Reading a nanobody's grip on a bacterial peptidyl-prolyl cis-trans isomerase, one change at a time

The target is a peptidyl-prolyl cis-trans isomerase from bacteria, one of a class of enzymes that help proteins fold. The site poses a mixed chemical problem. Part of it is greasy and rich in aromatic rings, which reward a binder that covers them closely. Around that lie charged side chains of both signs, and loops whose exposed backbone wants hydrogen-bonding partners. A binder has to cover the greasy part without stranding the polar part. The binder here is a nanobody, which meets the target through its three loops, CDR1, CDR2 and CDR3. All the structures and outcomes below are computed, not measured; they are what a prediction model expects, and real binding may differ.

Target sequence: MPREVADDDYIQLSDGLKYYDFEIGTGDPVKNGDLVTVHYHGWLTDNTLFDSSHLRNSPFSFQIGNGRVIEGWELGILGMRSGGQRQLAIPPDLAYGNRGQGRIPPNATPIFEVTLLSID

Starting nanobody: QVQLVESGGGVVQAGGSLRLSCAASGSTSNIHFMAWYRQAPGNVRRLVAAIFRASGLTNYEDSVRGRFTISRDNAENTVSLQMNSLKPEDTAIYYCNVREKGGSPFDIEESWGQGTQVTVSS

The predicted pose of the binder on its target:
Amino acid sequence: MPREVADDDYIQLSDGLKYYDFEIGTGDPVKNGDLVTVHYHGWLTDNTLFDSSHLRNSPFSFQIGNGRVIEGWELGILGMRSGGQRQLAIPPDLAYGNRGQGRIPPNATPIFEVTLLSID
Amino acid sequence: QVQLVESGGGVVQAGGSLRLSCAASGSTSNIHFMAWYRQAPGNVRRLVAAIFRASGLTNYEDSVRGRFTISRDNAENTVSLQMNSLKPEDTAIYYCNVREKGGSPFDIEESWGQGTQVTVSS
């Protein structure tokens, strides 16, 4: 299950993305172009887990700004610091849209918890 | 599947300008990222500029920042690259790229154009 975050505690970014930091982390913040390594869980708003790097026992690495992940991740991971832990509530336009995908229904607002392991 | 049609390449003198255009057709509803890449002979294909469809956020290679401007028209599903103050170093094949949302944060499908040659002479 995602950790409980009161709606008033979220920081709202442009286009409706919301986030909350459980841990800020240390070092320089993530910038465009950085190669980052994360662990994550993804849930639907009914608490259904639909994805997890922890279940695969494999952290996920990607470069910020090159469209390799959903847009809500591109926006939501910027500014995190190594060791940081952040919850993202991602509106459909920044996630999987009005069509949905597989286990993700149309117009879903997925909840991710992301741990930034490193910036390389 | 998304199909991409590029236009606007050609030969231009240093200091000149060109505007590249790329129109996407087919199943375009899941496009979230539109970009231009370039490949000079003997080099790998590299990102030049990108724009996110929903937010309009842009990203530029350092060597083109301030000279090139990427823009999008979501109603027409087009992405354009205005290239000003062109240098011989900008000579390359320019490729349009789009990426589509998948079922997970990294399940991303991509489509490429055929490429359009840009040649900048001294």

Residues are numbered sequentially along each chain as shown, not by an antibody numbering scheme. Each mutant is compared with the best design so far, which at first is the starting nanobody.

S29D together with F33L, both in CDR1, is likely a setback. In the parent, S29 only grazes the target's R99, while F33 lies against N66 and G67 of a target loop. The model does not place the mutant with confidence, so its new contacts cannot be read. A plausible reason is that leucine lacks the flat aromatic face that F33 offers the loop, but S29D came along and the two effects cannot be separated. The starting nanobody stays the reference.

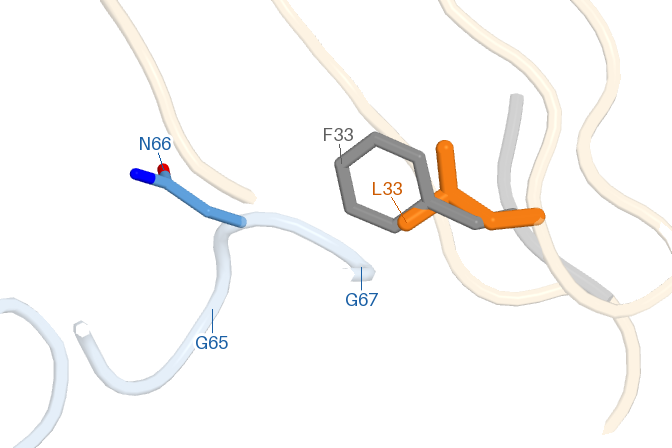
F33L in CDR1, with the old side chain in gray, the new one in orange and the target's G65, N66 and G67 in blue. Here and below, any dashes link polar atoms that lie close in one sampled model; the text counts only contacts that most of the models share.

So, the N59D mutant versus the best design so far: the mutant is predicted to bind weaker. N59 sits at the end of CDR2, where its side chain hydrogen-bonds to the backbone of the target's G65. No trustworthy placement emerges for D59. The two side chains are close in size, so the likely culprit is the negative charge that aspartate brings to a spot where a neutral amide was at work. N59 is kept.

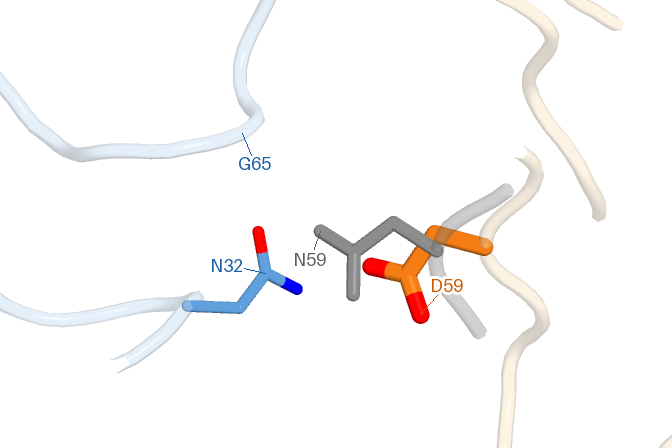
N59D in CDR2, near the target's N32 and G65.

The binder is next altered by R99K, at the start of CDR3. Its grip on the target is thereby tightened, according to the model. R99 hydrogen-bonds to the backbone of N66 and lies over G67 and R68, with its positive charge close to that of the target's R68. K99 still covers G67 and R68 but gives up the bond to N66. The gain may come from easing the crowding between like charges, which would outweigh the lost bond. R99K is carried forward.

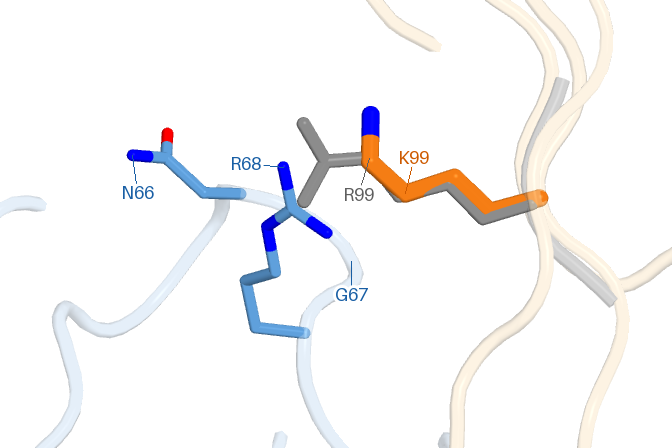
R99K in CDR3, beside the target's N66, G67 and R68.

The complex between the target and the K101F mutant is expected to bind about as tightly as the best design so far. K101, also in CDR3, hydrogen-bonds through its side chain to the backbone of D93 and rests against Y96. F101 loses that bond, keeps Y96 and adds I70. Greasy contact seems to make up for the lost polar one, as is reasonable beside a tyrosine and an isoleucine. With nothing gained overall, K101 stays.

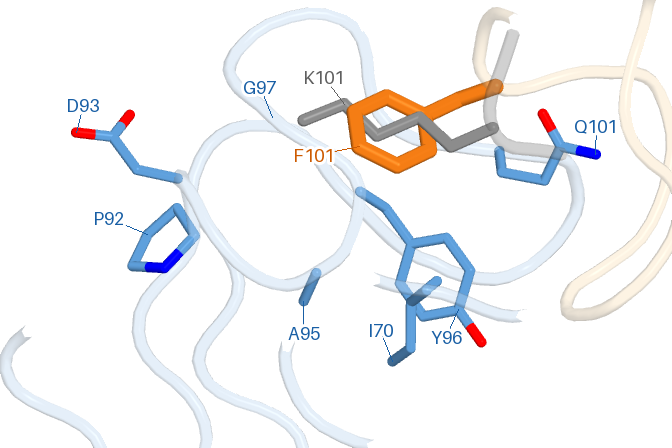
K101F in CDR3, among the target's I70, P92, D93, A95, Y96, G97 and Q101.

F33R with G103N is likely a setback, and a large one. F33 is the CDR1 aromatic that covers N66 and G67; G103 is a CDR3 glycine lying only loosely near Y96, Q101 and I104 of the target. Neither new side chain is placed with any confidence. Arginine swaps an aromatic ring for a long charged chain, which may suit the loop poorly, though G103N could share the blame. Neither change is kept.

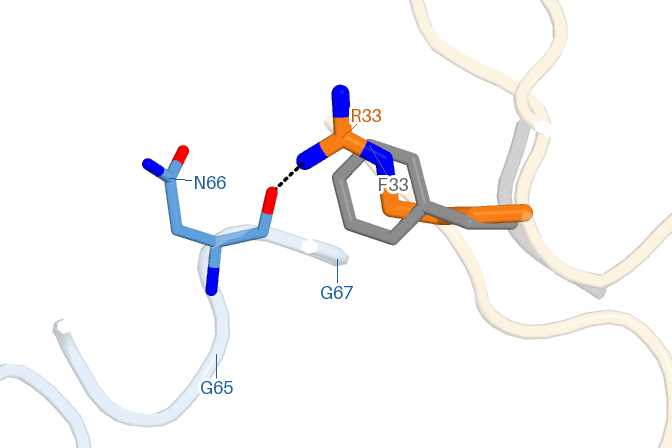
F33R in CDR1, facing the target's G65, N66 and G67.

So, the F106T mutant versus the best design so far, which carries R99K: the mutant is predicted to bind far tighter. F106, in CDR3, lies against the target's Y40 and F60. T106 keeps F60, trades Y40 for W73, and is much smaller. New hydrogen bonds also appear away from the change: N30 to Q101, the K101 side chain to the backbone of A95, and the K101 backbone to Q101. The inference is that the smaller side chain lets the rest of the binder settle better. F106T joins R99K in the best design so far.

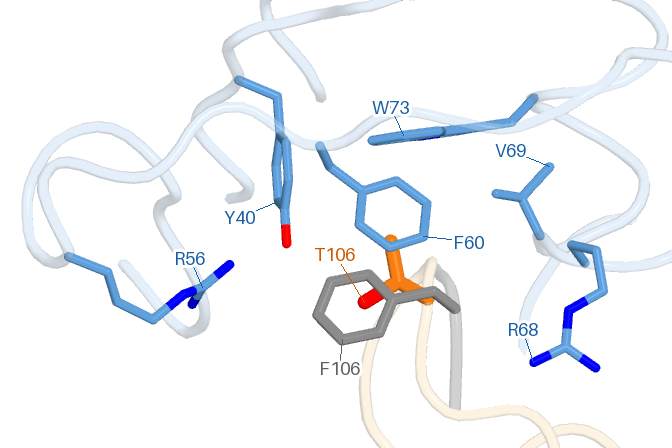
F106T in CDR3, around the target's Y40, R56, F60, R68, V69 and W73.

The binder is altered by S55H in CDR2 and G102A in CDR3. Its grip on the target is thereby loosened, by the model's estimate. S55 holds the target's E71 twice, with a hydrogen bond from its backbone and another from its side chain. H55 keeps the backbone bond and lies against E71 and L75, but the side-chain bond is gone. A102 sits as loosely near Y96 and Q101 as G102 did. Elsewhere, H32 gains a bond to the backbone of V69 and loses its contact with G67 and I70. The lost bond to E71 may matter most, but the pair was not separated. Both changes are dropped.

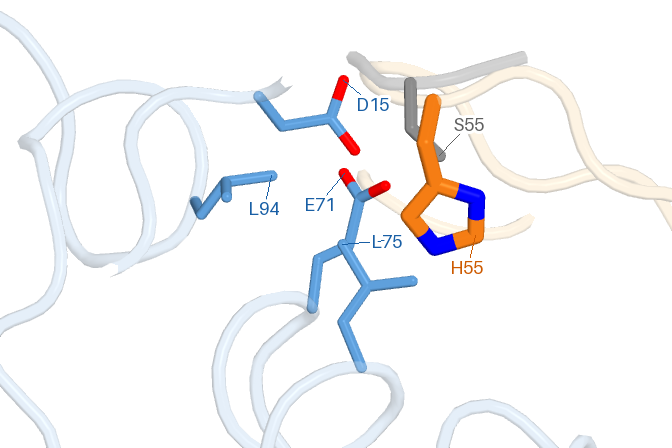
S55H in CDR2, near the target's D15, E71, L75 and L94.

The complex between the target and the N59S, G103F mutant is expected to bind less tightly than the best design so far. In that parent, the N59 side chain hydrogen-bonds to both N32 and the backbone of G65. S59 is left with only loose contact to either, probably because it is shorter. F103 moves against Q101, K99 picks up contact with N66, and H32 loses I70. Which change costs more is unclear, and neither is kept.

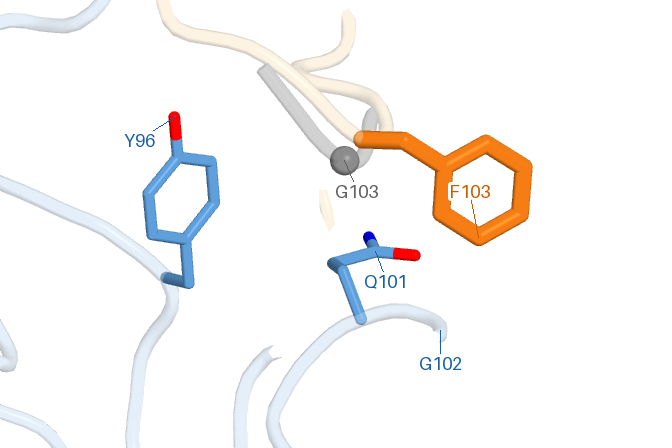
G103F in CDR3, beside the target's Y96, Q101 and G102.

H32F with L57Y is likely an improvement. H32, in CDR1, hydrogen-bonds to the backbone of G67 and touches G67 and I70. F32 gives up the bond but spreads over G67, V69, I70 and E71. In CDR2, L57 lies only loosely near L75, while Y57 rests firmly on it. There are costs: K99 loses a hydrogen bond to the backbone of N66, and T106 loses W73. Broader aromatic cover over greasy residues is the likely gain, though the two changes share the credit. Both are carried forward with R99K and F106T.

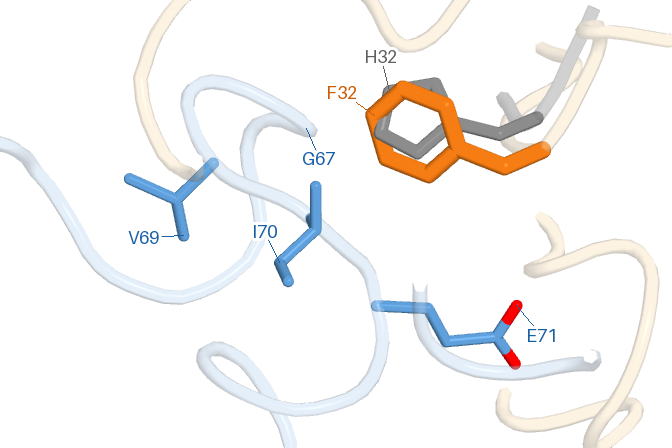
H32F in CDR1, over the target's G67, V69, I70 and E71.

So, the I108M mutant versus the best design so far: the mutant is predicted to bind weaker. I108, late in CDR3, lies against the target's R68 and V69. M108 holds both and adds I70, and K99 regains its bond to the backbone of N66, while F32 loses E71. On paper the contacts look no poorer, so they do not explain the result. I108 stays.

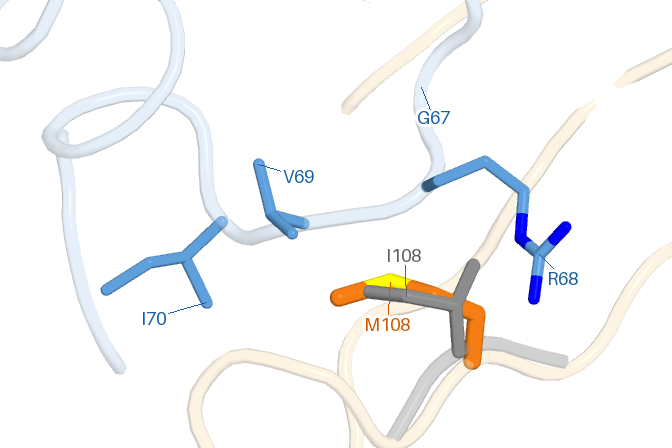
I108M in CDR3, against the target's G67, R68, V69 and I70.

The binder is altered by G103F and I108M together. Its grip on the target is thereby much loosened, the model suggests. M108 again touches R68, V69 and I70. F103 lies against Q101 and G102 of the target, where G103 had only loose contacts, and K101 loses its contact with A95. I108M alone, in the same parent, is predicted to cost less, so the phenylalanine at 103 appears to add harm of its own, perhaps through sheer bulk in place of a glycine. Neither is kept.

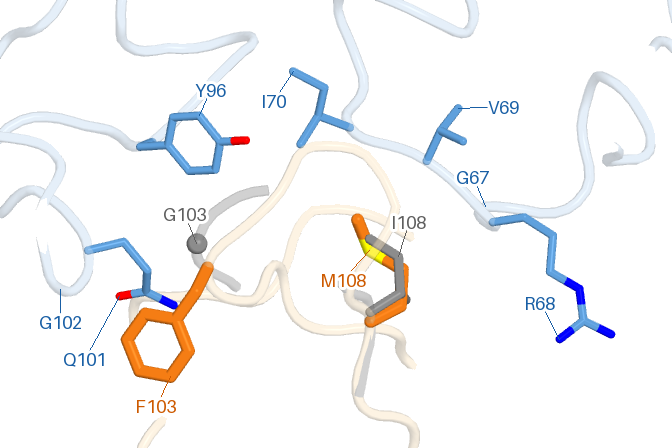
I108M and G103F in CDR3, with the target's G67, R68, V69, I70, Y96, Q101 and G102.

The complex between the target and the P105D mutant is expected to bind far less tightly than the best design so far. P105, in CDR3, nestles among Y40, D51, I70, W73 and F112 and shares a backbone-to-backbone hydrogen bond with I70. D105 loses all of this and is left only near Q101. The disturbance spreads: N30 loses its bond to Q101, and F32 loses V69 and I70, while Y57 finds N32. A negative charge is a poor match for a largely greasy, aromatic cluster that already holds an aspartate. P105 stays.

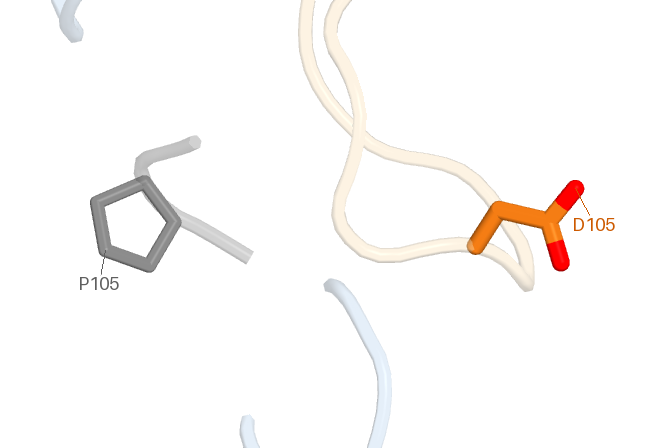
P105D in CDR3, with the old binder laid onto the new arrangement; no target residue is close enough to be drawn.

S104N is likely a setback. S104, next to that proline, hydrogen-bonds through its backbone to the target's Y96. With N104 this bond disappears, and the new side chain rests against D51 instead; N59 also touches N32. The larger side chain may shift the loop enough to break the backbone bond. S104 is retained.

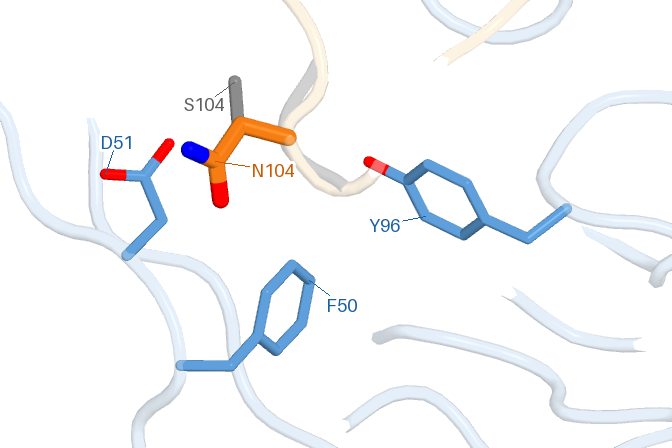
S104N in CDR3, near the target's F50, D51 and Y96.

So, the F33T, G103F mutant versus the best design so far: the mutant is predicted to bind much weaker. F33 still covers N66 and G67 in the parent, and G103 still lies loosely near F50, Y96, Q101 and I104. The model is unsure where either new side chain goes. Threonine is too small to replace the ring's cover, which may be part of the loss, but G103F is a confounder. Both are dropped.

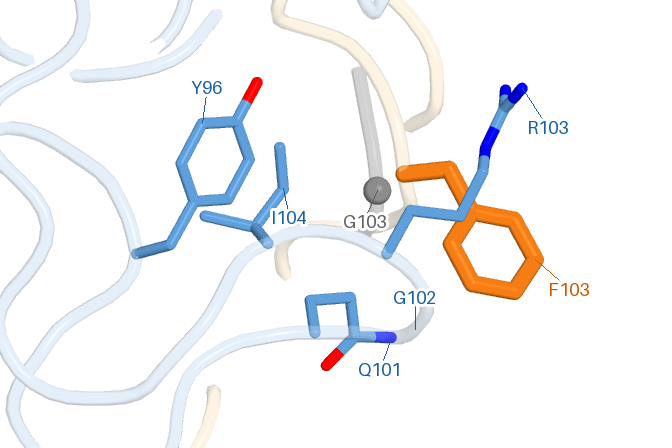
G103F in CDR3, near the target's Y96, Q101, G102, R103 and I104.

The binder is altered by F32N in CDR1. Its grip on the target is thereby loosened, in the model's view. N32 makes a side-chain hydrogen bond to the backbone of V69, but F32's broad contact with G67, V69, I70 and E71 is gone. T106 regains W73. One polar bond seems not to repay the loss of aromatic cover. F32 is kept.

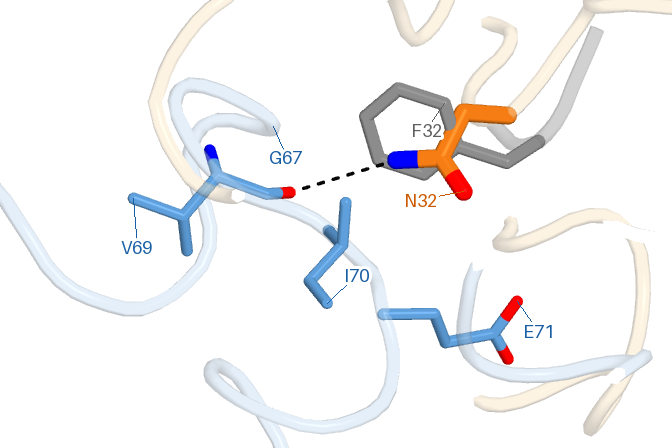
F32N in CDR1, by the target's G67, V69, I70 and E71.

The complex between the target and the K99F mutant is expected to bind far less tightly than the best design so far. K99 lies along G67. F99 cannot be placed reliably, so there are no new contacts to weigh. A bulky, uncharged ring may simply not suit a position where a long, flexible, polar chain was at work. K99 stays.

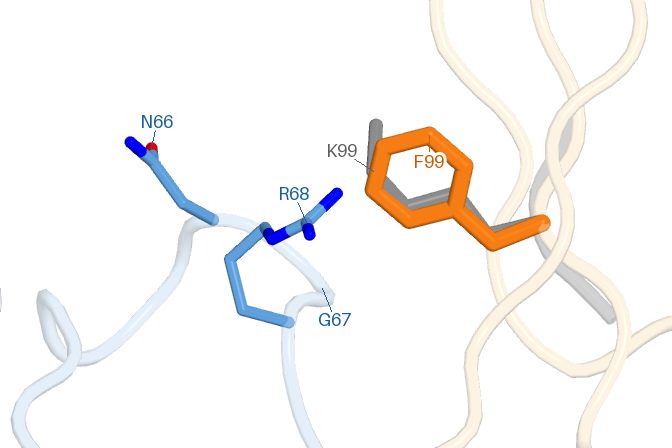
K99F in CDR3, beside the target's N66, G67 and R68.

A54G in CDR2 with K101R in CDR3 is likely a wash. G54 keeps the backbone hydrogen bond to E71 but loses A54's contact with D93. R101 keeps the side-chain bond to the backbone of A95, the backbone bond to Q101 and the contact with Y96, though it no longer lies against A95 itself. A salt bridge appears between the binder's E110 and the target's R68. Arginine shares lysine's charge and reach, which fits the small effect. Neither change is carried forward.

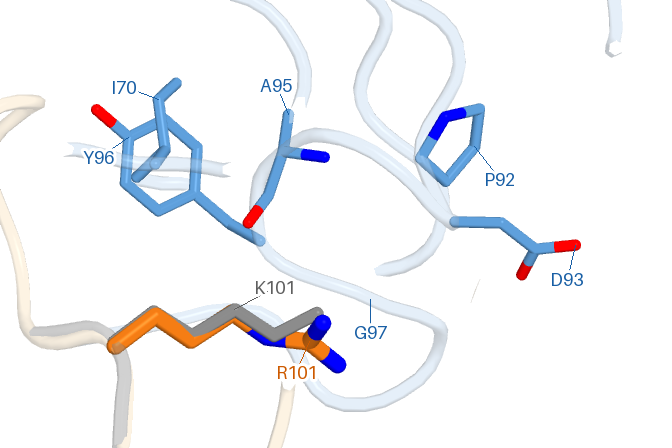
K101R in CDR3, among the target's I70, P92, D93, A95, Y96 and G97.

So, the I108L mutant versus the best design so far: the mutant is predicted to bind far weaker. L108 keeps R68 but loses V69. Bonds elsewhere vanish too: N30 to Q101, and both K101 bonds, to the backbone of A95 and to Q101. Leucine is as greasy as isoleucine and the same size, so the shape of the side chain probably matters here. I108 stays.

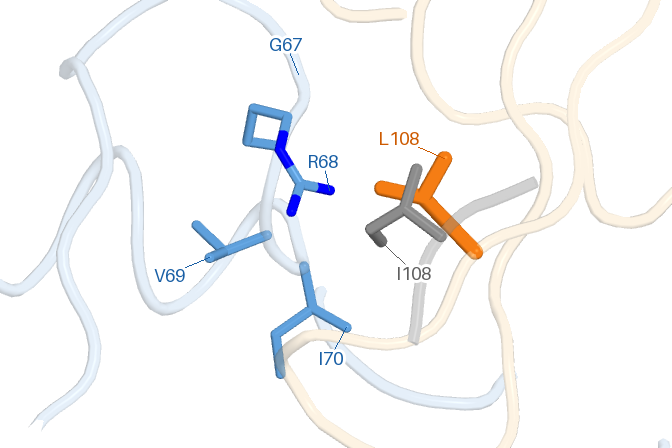
I108L in CDR3, near the target's G67, R68, V69 and I70.

The best design overall is therefore the starting nanobody with H32F, L57Y, R99K and F106T. It is predicted to bind far more tightly than the start, and the model is confident of its interface.

Final nanobody: QVQLVESGGGVVQAGGSLRLSCAASGSTSNIFFMAWYRQAPGNVRRLVAAIFRASGYTNYEDSVRGRFTISRDNAENTVSLQMNSLKPEDTAIYYCNVKEKGGSPTDIEESWGQGTQVTVSS

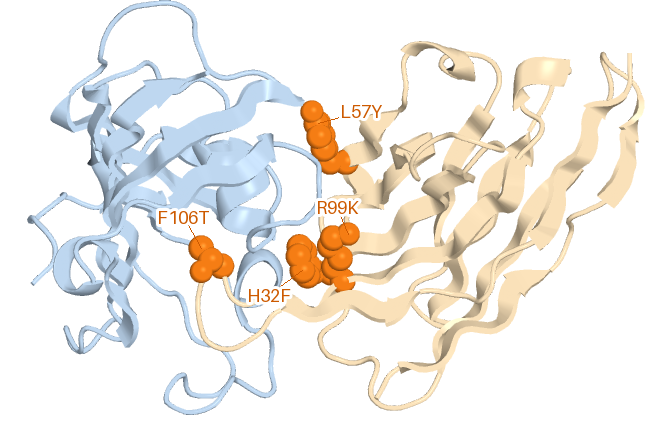
The whole final complex, with the target in pale blue, the binder in pale orange and the side chains that differ from the start as orange spheres.

What the predictions favor at this target is a CDR3 that fills the greasy cluster neatly. Position 105 wants a compact, uncharged side chain: proline sits among Y40, I70, W73 and F112, and aspartate there is costly. Next to it, position 106 favors small threonine over phenylalanine. Position 108 wants isoleucine itself, since neither methionine nor leucine serves as well. Serine suits 104, where asparagine costs the backbone bond to Y96. Position 99, near G67 and R68, favors lysine over arginine and tolerates phenylalanine badly. Position 101 is forgiving: phenylalanine matches lysine, and arginine seems to as well, though it was tried only alongside A54G.

In CDR1, position 32 favors an aromatic ring over G67, V69 and I70. Phenylalanine came in with L57Y, but asparagine, tried alone, is predicted to be worse. Position 33 also appears to want its phenylalanine against N66 and G67; leucine, arginine and threonine all fare worse, though always in company. In CDR2, N59 is best left to bond with N32 and the backbone of G65: aspartate alone weakens the design, and serine does so alongside G103F. S55 probably earns its place by holding E71, with the same kind of doubt, and Y57 over L75 is promising but unproven by itself.

The things to avoid are a negative charge at 59 or 105, bulk at 106, and probably any side chain at 103, where glycine's replacements never helped and phenylalanine seems to deepen the loss from I108M. A longer list of contacts is also no guarantee: I108M gains some and is still predicted to bind weaker, while R99K gives up a hydrogen bond and is predicted to bind tighter.